Tuning an antibody against an XRE family regulator

Our target is an XRE family transcriptional regulator from Bacillota: MLGTRIAALRREAGLSQAELAQRLQVSPSALGMYEQERREPSMQTLVKLSRELGVTTDYLLTGTPAEKERAELEEMLLGRIRAADQRLEQRRERPFSREELAVLFAAMLMEE

We start from this antibody Fv, numbered sequentially along each chain: VH: QVQLKQSGAELVRPGASVKLSCKASGYTSTDLIINWLKKRPGQGLEWIARINVDSGALYYNENFKDKATLTAEKSSSNVYMQLSSLTSEDSAVYFCARLMHVGGPHDTTILDVWGTGTTVTVSS VL: DIVMTQSQKFMSTSGGDRVSITCKTSQNVSDYVAWFQQKPGQSPKLLIYSASTRYTGVSDRFTGSGSGTEFIFTISYAQSEDLADYFCHQNSQLPLTFGAGTKLELK

This is the structural model for those sequences.
């Protein structure tokens, strides 16, 4: 549950248990216990995990697939916008902001 | 068998930028995580950064965060490293290497597959 | 950053002898140490990880030992194909760091 999600996200980030534990300011054995669900992390450690692993505390606690699916969809859409931005940038001095890219994407969807 | 193919040698002028590539091929059932490393004669390897090609997760060595920028193309399994504002200190061989998790109770990582390296020479 | 120190830049072998290479760390890294072999013009090859575990396909002539701050890499019967640069590496914390290497030469 929580422990397996921590381990999966840590592995996705390419972090050893020692590396993540150092960033959380806990021992590697304590992190190992969290991942094995032999000990629960404190609320403060959960917040650090959320920040270090790039997910919400809600996802860590509940594992809602819809939030992960939304994040993947958002990244796919941003990838398409970045490709379009690179072509438009051929004539511009500066790259588009994220807000400008979102507007361009909305405009592209309104066209066929 | 995973293989990493790196782009060819670069001769560049001071102040310029260069973009190095690392293409992964072969079967993989897990995320592809690529590290970049710098090798100068008489010195140990220096770790620059890592990227998960599939998720985009990035970690930089603080000493290189203003020098190197990593990007990836998931569809082609290409990883790129751009080096900016080149000086003679950037002349080196640059390696890409795959990071692999090895299991057990102490779950750790290894750098098991390496590219052949790209030599960058910054001229005067 | 954790400094990895290989005090011996060069080691000599007559062939068939036992060679040991030492790596000291500036901080305790538990067993998060790996050893690599690199020949001229080639990329590094992983030999040992977790201080003492041989990577797949690596000859049992190569062994590793140690924990904490001092690590030893040993070649039990040095052969001509073992002439190379050998370096240690830690993955206990970021940034990953590496030793400068020890070159094994023919006596």
């Amino acid at each position: 549950m929580l422990g397996t999600r921590i381990a999966a996200l840590r592995r996705e980030a390419g972090l050893s248990q020692a590396e993540l534990a150092q960033r959380l300011q806990v021992s590697p054995s304590a992190l190992g216990m969290y991942e094995q669900e032999r000990r629960e992390p404190s609320m403060q450690t959960l917040v650090k995990l959320s920040r270090e692993l790039g997910v919400t505390t809600d996802y860590l606690l509940t594992g809602t697939p819809a939030e992960k699916e939304r994040a993947e969809l958002e990244e796919m859409l941003l990838g398409r916008i970045r490709a379009a931005d690179q072509r438009l940038e051929q004539r511009r001095e500066r790259p588009f902001s994220r807000e400008e890219l979102a507007v361009l994407f909305a405009a592209m969807l309104m066209e066929e | 068998q995973v293989q990493l193919k790196q782009s060819g040698a670069e001769l560049v002028r001071p102040g310029a930028s260069v973009k190095l590539s690392c293409k992964a091929s072969g079967y993989t059932s897990t995320d592809l995580i690529i590290n970049w490393l710098k090798k100068r004669p008489g010195q140990g390897l220096e770790w620059i950064a890592r990227i998960n090609v599939d998720s985009g997760a990035l970690y930089y060595n603080e000493n290189f965060k203003d020098k190197a920028t990593l990007t990836a193309e998931k569809s082609s399994s290409n990883v790129y490293m751009q080096l900016s504002s080149l000086t003679s200190e950037d002349s080196a061989v640059y390696f890409c290497a795959r990071l692999m998790h090895v299991g057990g109770p102490h779950d750790t990582t290894i750098l098991d597959v390496w590219g052949t390296g790209t030599t960058v020479t910054v001229s005067s | 950053d954790i400094v990895m120190t290989q005090s011996q830049k060069f080691m000599s072998t007559s062939g068939g002898d036992r060679v040991s290479i030492t790596c000291k760390t500036s901080q305790n890294v538990s067993d998060y140490v790996a050893w690599f072999q690199q020949k001229p013009g080639q990329s590094p090859k992983l030999l040992i990880y977790s201080a003492s575990t041989r990577y797949t396909g690596v000859s049992d002539r190569f062994t590793g030992s140690g924990s904490g701050t001092e690590f030893i890499f040993t070649i039990s019967y040095a052969q001509s194909e073992d002439l190379a640069d050998y370096f240690c590496h830690q993955n206990s914390q970021l940034p990953l760091t590496f030793g400068a290497g020890t070159k094994l030469e023919l006596k």

All the structures and binding outcomes here are computed predictions, not measurements.

Our first trial is heavy-chain N52→F, in CDR-H2, where the asparagine hydrogen-bonds to the backbone of target E12. In this model, the mutation appears to leave the antibody far worse at binding. No reliable bound arrangement emerges. Phenylalanine cannot make that hydrogen bond, and its ring may crowd the target helix.

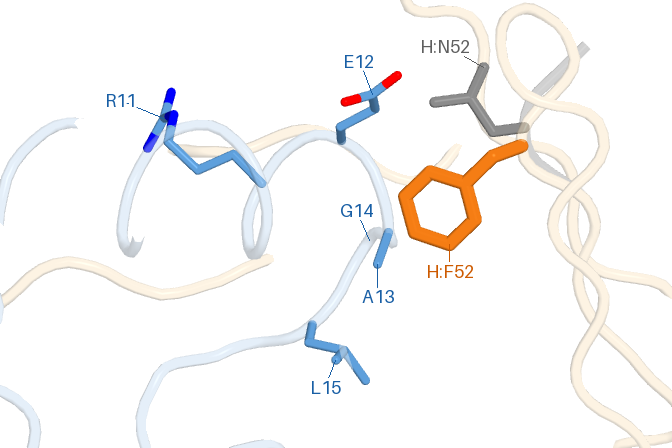
Heavy-chain N52→F overlaid on the earlier pose by target R11 through L15, with the old side chain gray, the new orange and the target blue. The close-ups each come from a single predicted structure, whose polar contacts are dashed; the description keeps to bonds found in a majority of the models.

Next comes light-chain S92→N, in CDR-L3, where serine only grazes target A18 and E19. Swapping in asparagine is predicted to give a much weaker binder. The model cannot place it with confidence, and such faint original contacts don't explain why.

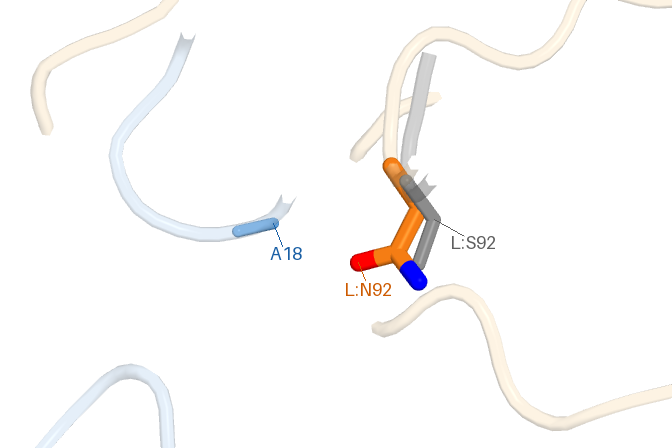
Light-chain S92→N overlaid on the earlier pose near target A18.

In the same loop we try light-chain L96→W, replacing a leucine that hardly reaches target E19. This variant is predicted to enhance affinity, and becomes the incumbent. Tryptophan hydrogen-bonds to E19, probably helping because its ring NH offers the carboxylate a partner that leucine cannot.

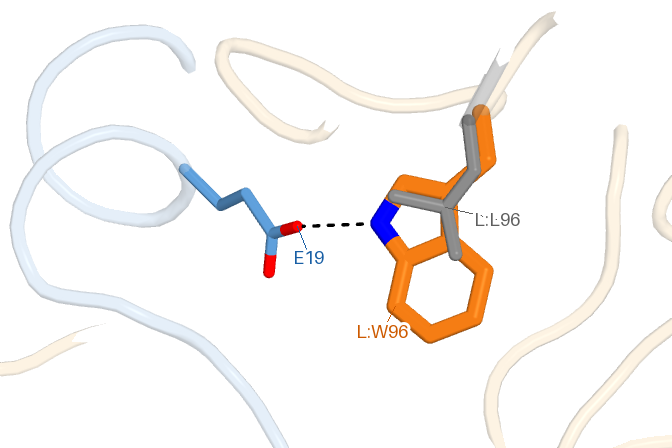
Light-chain L96→W beside target E19.

Now take heavy-chain Y59→L, in CDR-H2. The tyrosine rests against target L15 and R23 and hydrogen-bonds to target E52. Modelled binding comes out about the same, so the incumbent stays. Leucine only brushes target A13, L15 and R23, suggesting that the tyrosine's contacts are dispensable.

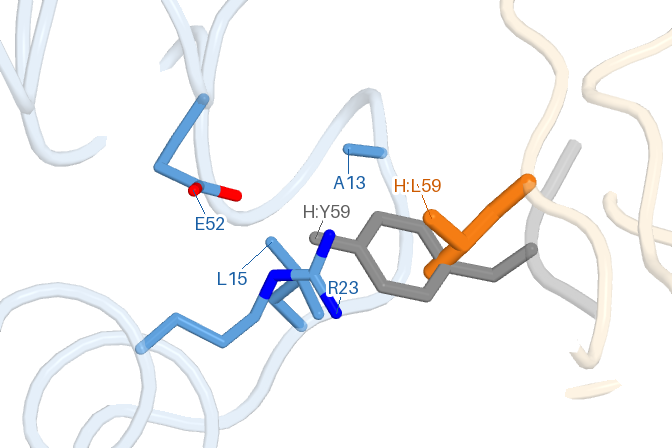
Heavy-chain Y59→L with target A13, L15, R23 and E52.

Nearby is heavy-chain A57→V, at an alanine just skimming target E12 and A13. Swapping in valine should, by prediction, leave an equally good binder, and we keep the incumbent. Valine sits more snugly against both residues, apparently without enough benefit to show.

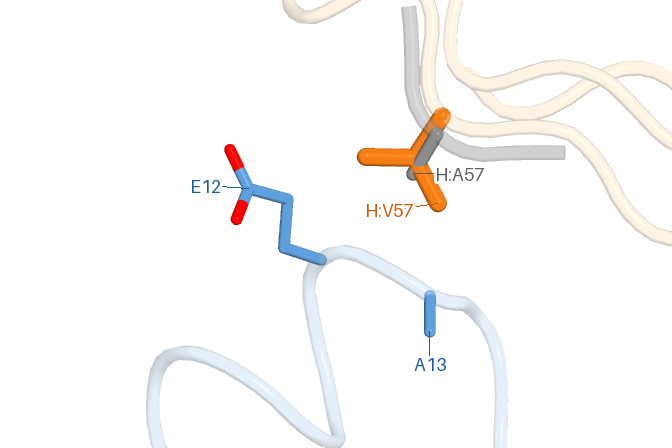
Heavy-chain A57→V beside target E12 and A13.

We return to the serine grazing target A18 and E19, with light-chain S92→D. The variant is predicted to lower affinity sharply, and has no trustworthy docked structure. Repulsion from E19 could contribute, but neutral asparagine fares badly too, so charge is unlikely to be the whole story.

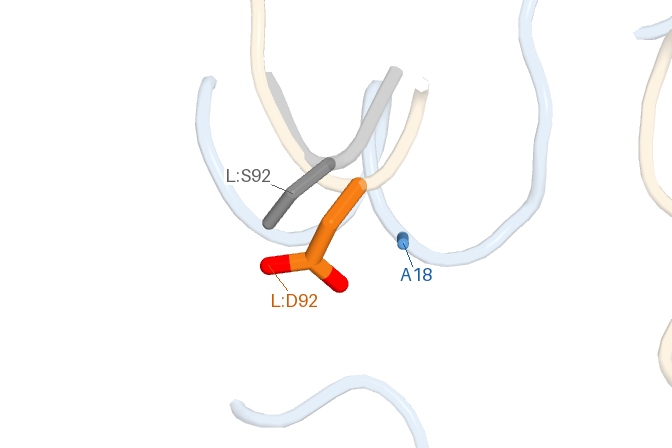
Light-chain S92→D near target A18.

The next trial combines heavy-chain D107→Y with light-chain L94→I. The aspartate, in CDR-H3, forms salt bridges with target R10 and R11 and a backbone hydrogen bond with Q17; the CDR-L3 leucine leans on target E19. In this model, the pair appears to bind far worse, and no dependable complex forms. Losing the charge that faces two arginines is a plausible cause, though we cannot separate the mutations.

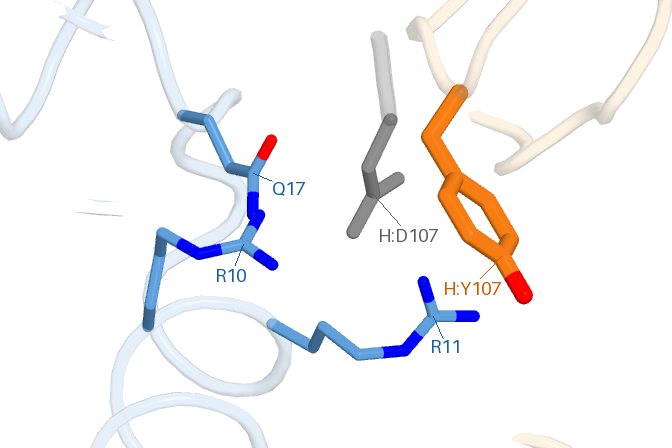
Heavy-chain D107→Y overlaid on the earlier pose by target R10, R11 and Q17.

Also in CDR-H3, we try heavy-chain H101→F. Histidine lies against target R11 and G14 and hydrogen-bonds to the R11 backbone. Swapping in phenylalanine gives a stronger predicted binder, our new incumbent. The ring gives up that bond, keeps both packing partners and reaches target L15. A broad nonpolar face probably suits this spot, where glycine leaves the target loop's backbone exposed.

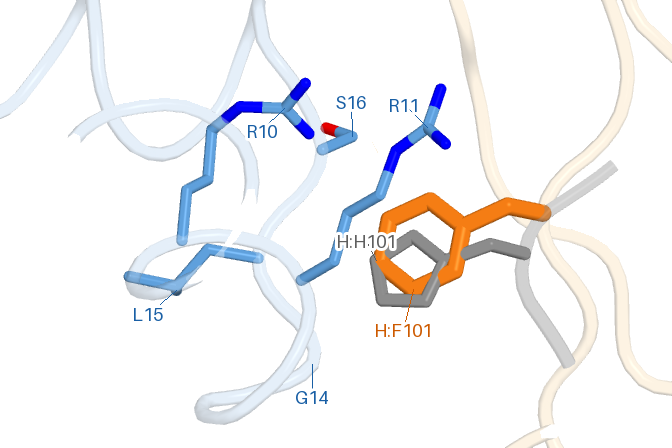
Heavy-chain H101→F with target R10, R11, G14, L15 and S16.

Now we pair heavy-chain F101→N with light-chain S92→Y, replacing the ring on target R11, G14 and L15 and the serine near A18 and E19. The variant is predicted to lower affinity greatly. Tyrosine packs against target A18 and Q22 and hydrogen-bonds to Q22 and the E19 backbone, while asparagine scarcely meets R10 and R11. Lost ring packing may outweigh those gains, but either mutation could be responsible.

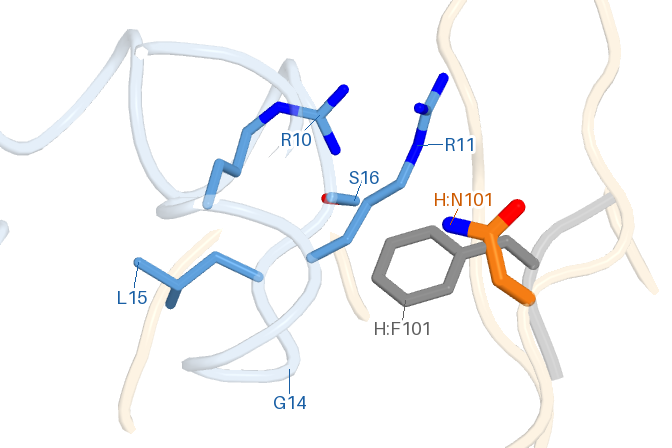
Heavy-chain F101→N with target R10, R11, G14, L15 and S16.

Then come heavy-chain S55→D and L99→F. The CDR-H2 serine touches and hydrogen-bonds to target E12, and the CDR-H3 leucine covers target G14. Together they appear to make modelled binding far worse, leaving the antibody's position uncertain. Aspartate may repel E12, phenylalanine may crowd G14, or both.

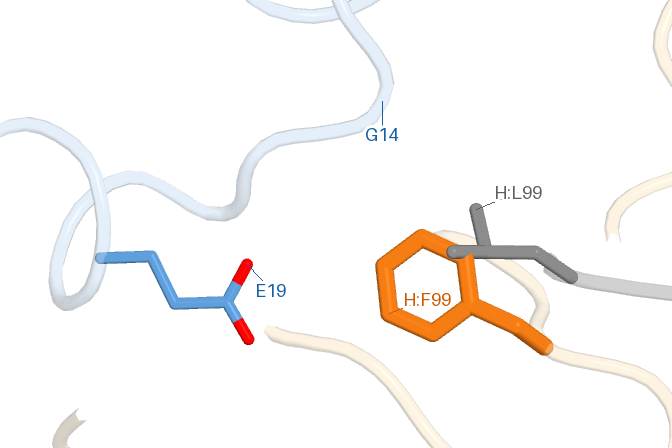
Heavy-chain L99→F near target G14 and E19.

We revisit heavy-chain A57→V and Y59→L, this time together. In the incumbent, the alanine barely meets target E12, while the tyrosine contacts target L15 and R23, hydrogen-bonding to the latter. Swapping in both is expected to give a stronger binder, and this becomes the incumbent. Valine nestles against E12 and A13, and leucine against L15. Each was neutral alone, before heavy-chain F101 arrived, so the gain may reflect joint nonpolar packing or the changed background.

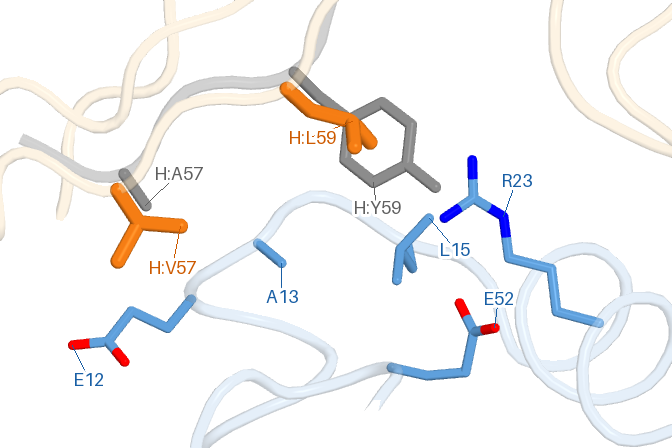
Heavy-chain A57→V and Y59→L with target E12, A13, L15, R23 and E52.

With heavy-chain F101→L, we change only the ring lying across target R11, G14 and L15. This variant is predicted to lower affinity. Leucine holds on to R11 alone, and heavy-chain D107 loses its salt bridge to that arginine. Being hydrophobic seems insufficient here; the ring's breadth probably matters.

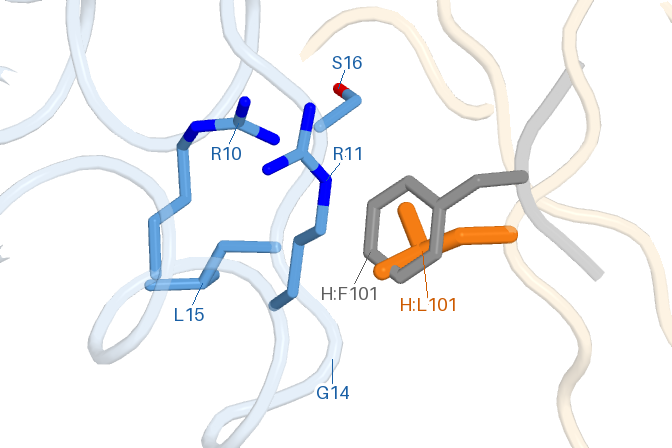
Heavy-chain F101→L with target R10, R11, G14, L15 and S16.

Our next trial combines heavy-chain G103→P and D107→E, both in CDR-H3. The glycine makes no lasting target contact; the aspartate forms salt bridges with target R10 and R11 and rests on Q17. In this model, the pair appears to improve binding, and takes over as the incumbent. Glutamate keeps both bridges and adds backbone hydrogen bonding with Q17, while heavy-chain H106 gains a hydrogen bond to target S29. Proline stays clear of the target but may stiffen the loop. Either that or glutamate's longer reach could be helping.

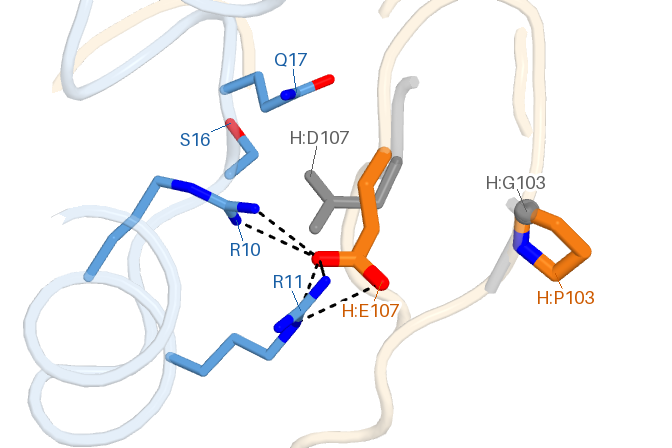
Heavy-chain G103→P and D107→E with target R10, R11, S16 and Q17.

Heavy-chain E107→K reverses the charge of the residue holding target R10, R11 and Q17. Swapping in lysine yields a far weaker predicted binder. Only packing on Q17 survives at this position, the antibody shifts, and heavy-chain H106 lets go of target P28 and S29. The two arginines most likely repel another positive charge.

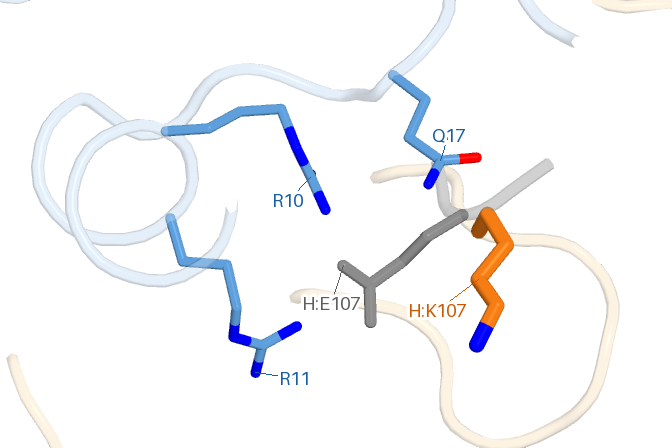
Heavy-chain E107→K with target R10, R11 and Q17.

We also try heavy-chain I33→L with N52→G. The CDR-H1 isoleucine lightly touches target R11, E12 and G14, and the asparagine hydrogen-bonds to the E12 backbone. The variant is predicted to lower affinity steeply. The antibody moves, leaving both new residues just brushing target Q22, and heavy-chain R50 loses its hold on target A13 and G14. As with phenylalanine at 52, the missing hydrogen bond may matter, though the leucine could share the blame.

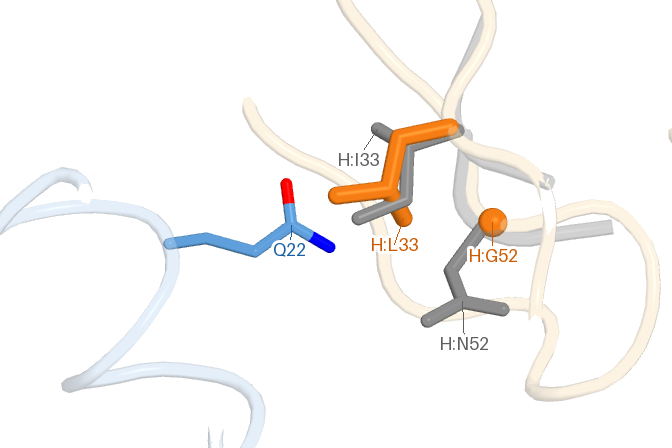
Heavy-chain I33→L and N52→G near target Q22, with the old antibody overlaid on the new pose.

That leaves the incumbent as our best design, with a confidently modelled interface and far better predicted binding than the start. It carries light-chain L96→W and heavy-chain A57→V, Y59→L, H101→F, G103→P and D107→E.

Here is its sequence: VH: QVQLKQSGAELVRPGASVKLSCKASGYTSTDLIINWLKKRPGQGLEWIARINVDSGVLLYNENFKDKATLTAEKSSSNVYMQLSSLTSEDSAVYFCARLMFVPGPHETTILDVWGTGTTVTVSS VL: DIVMTQSQKFMSTSGGDRVSITCKTSQNVSDYVAWFQQKPGQSPKLLIYSASTRYTGVSDRFTGSGSGTEFIFTISYAQSEDLADYFCHQNSQLPWTFGAGTKLELK

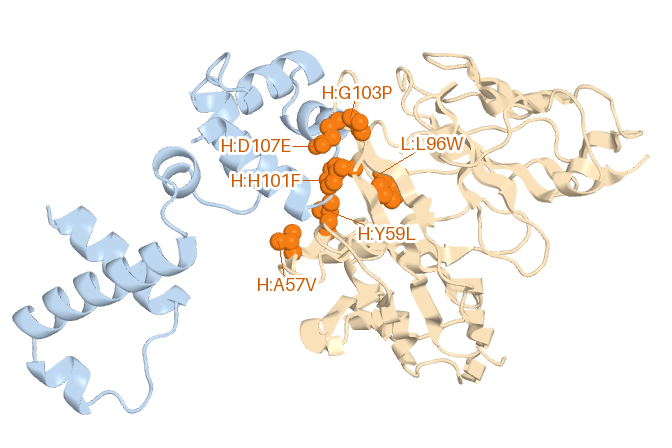
The final complex, target pale blue and antibody pale orange, with mutated side chains as orange spheres.

So what does this target want? The predictions favor a grip on its G14–S16 loop and the flanking helices. They favor an acid at heavy-chain 107 facing target R10 and R11, a nonpolar aromatic ring at heavy-chain 101 across R11, G14 and L15, and tryptophan at light-chain 96 donating a hydrogen bond to E19. Heavy-chain R50 and N52 supply hydrogen bonds to the target backbone from E12 to G14. Valine and leucine at heavy-chain 57 and 59 are favored as a pair, and proline at heavy-chain 103 alongside glutamate at 107.

The predictions argue against lysine at heavy-chain 107, leucine at heavy-chain 101, and replacing heavy-chain N52 or light-chain S92, lightly as that serine touches. An acid beside target E12 and extra bulk over G14 are also suspect, although we only see those two together.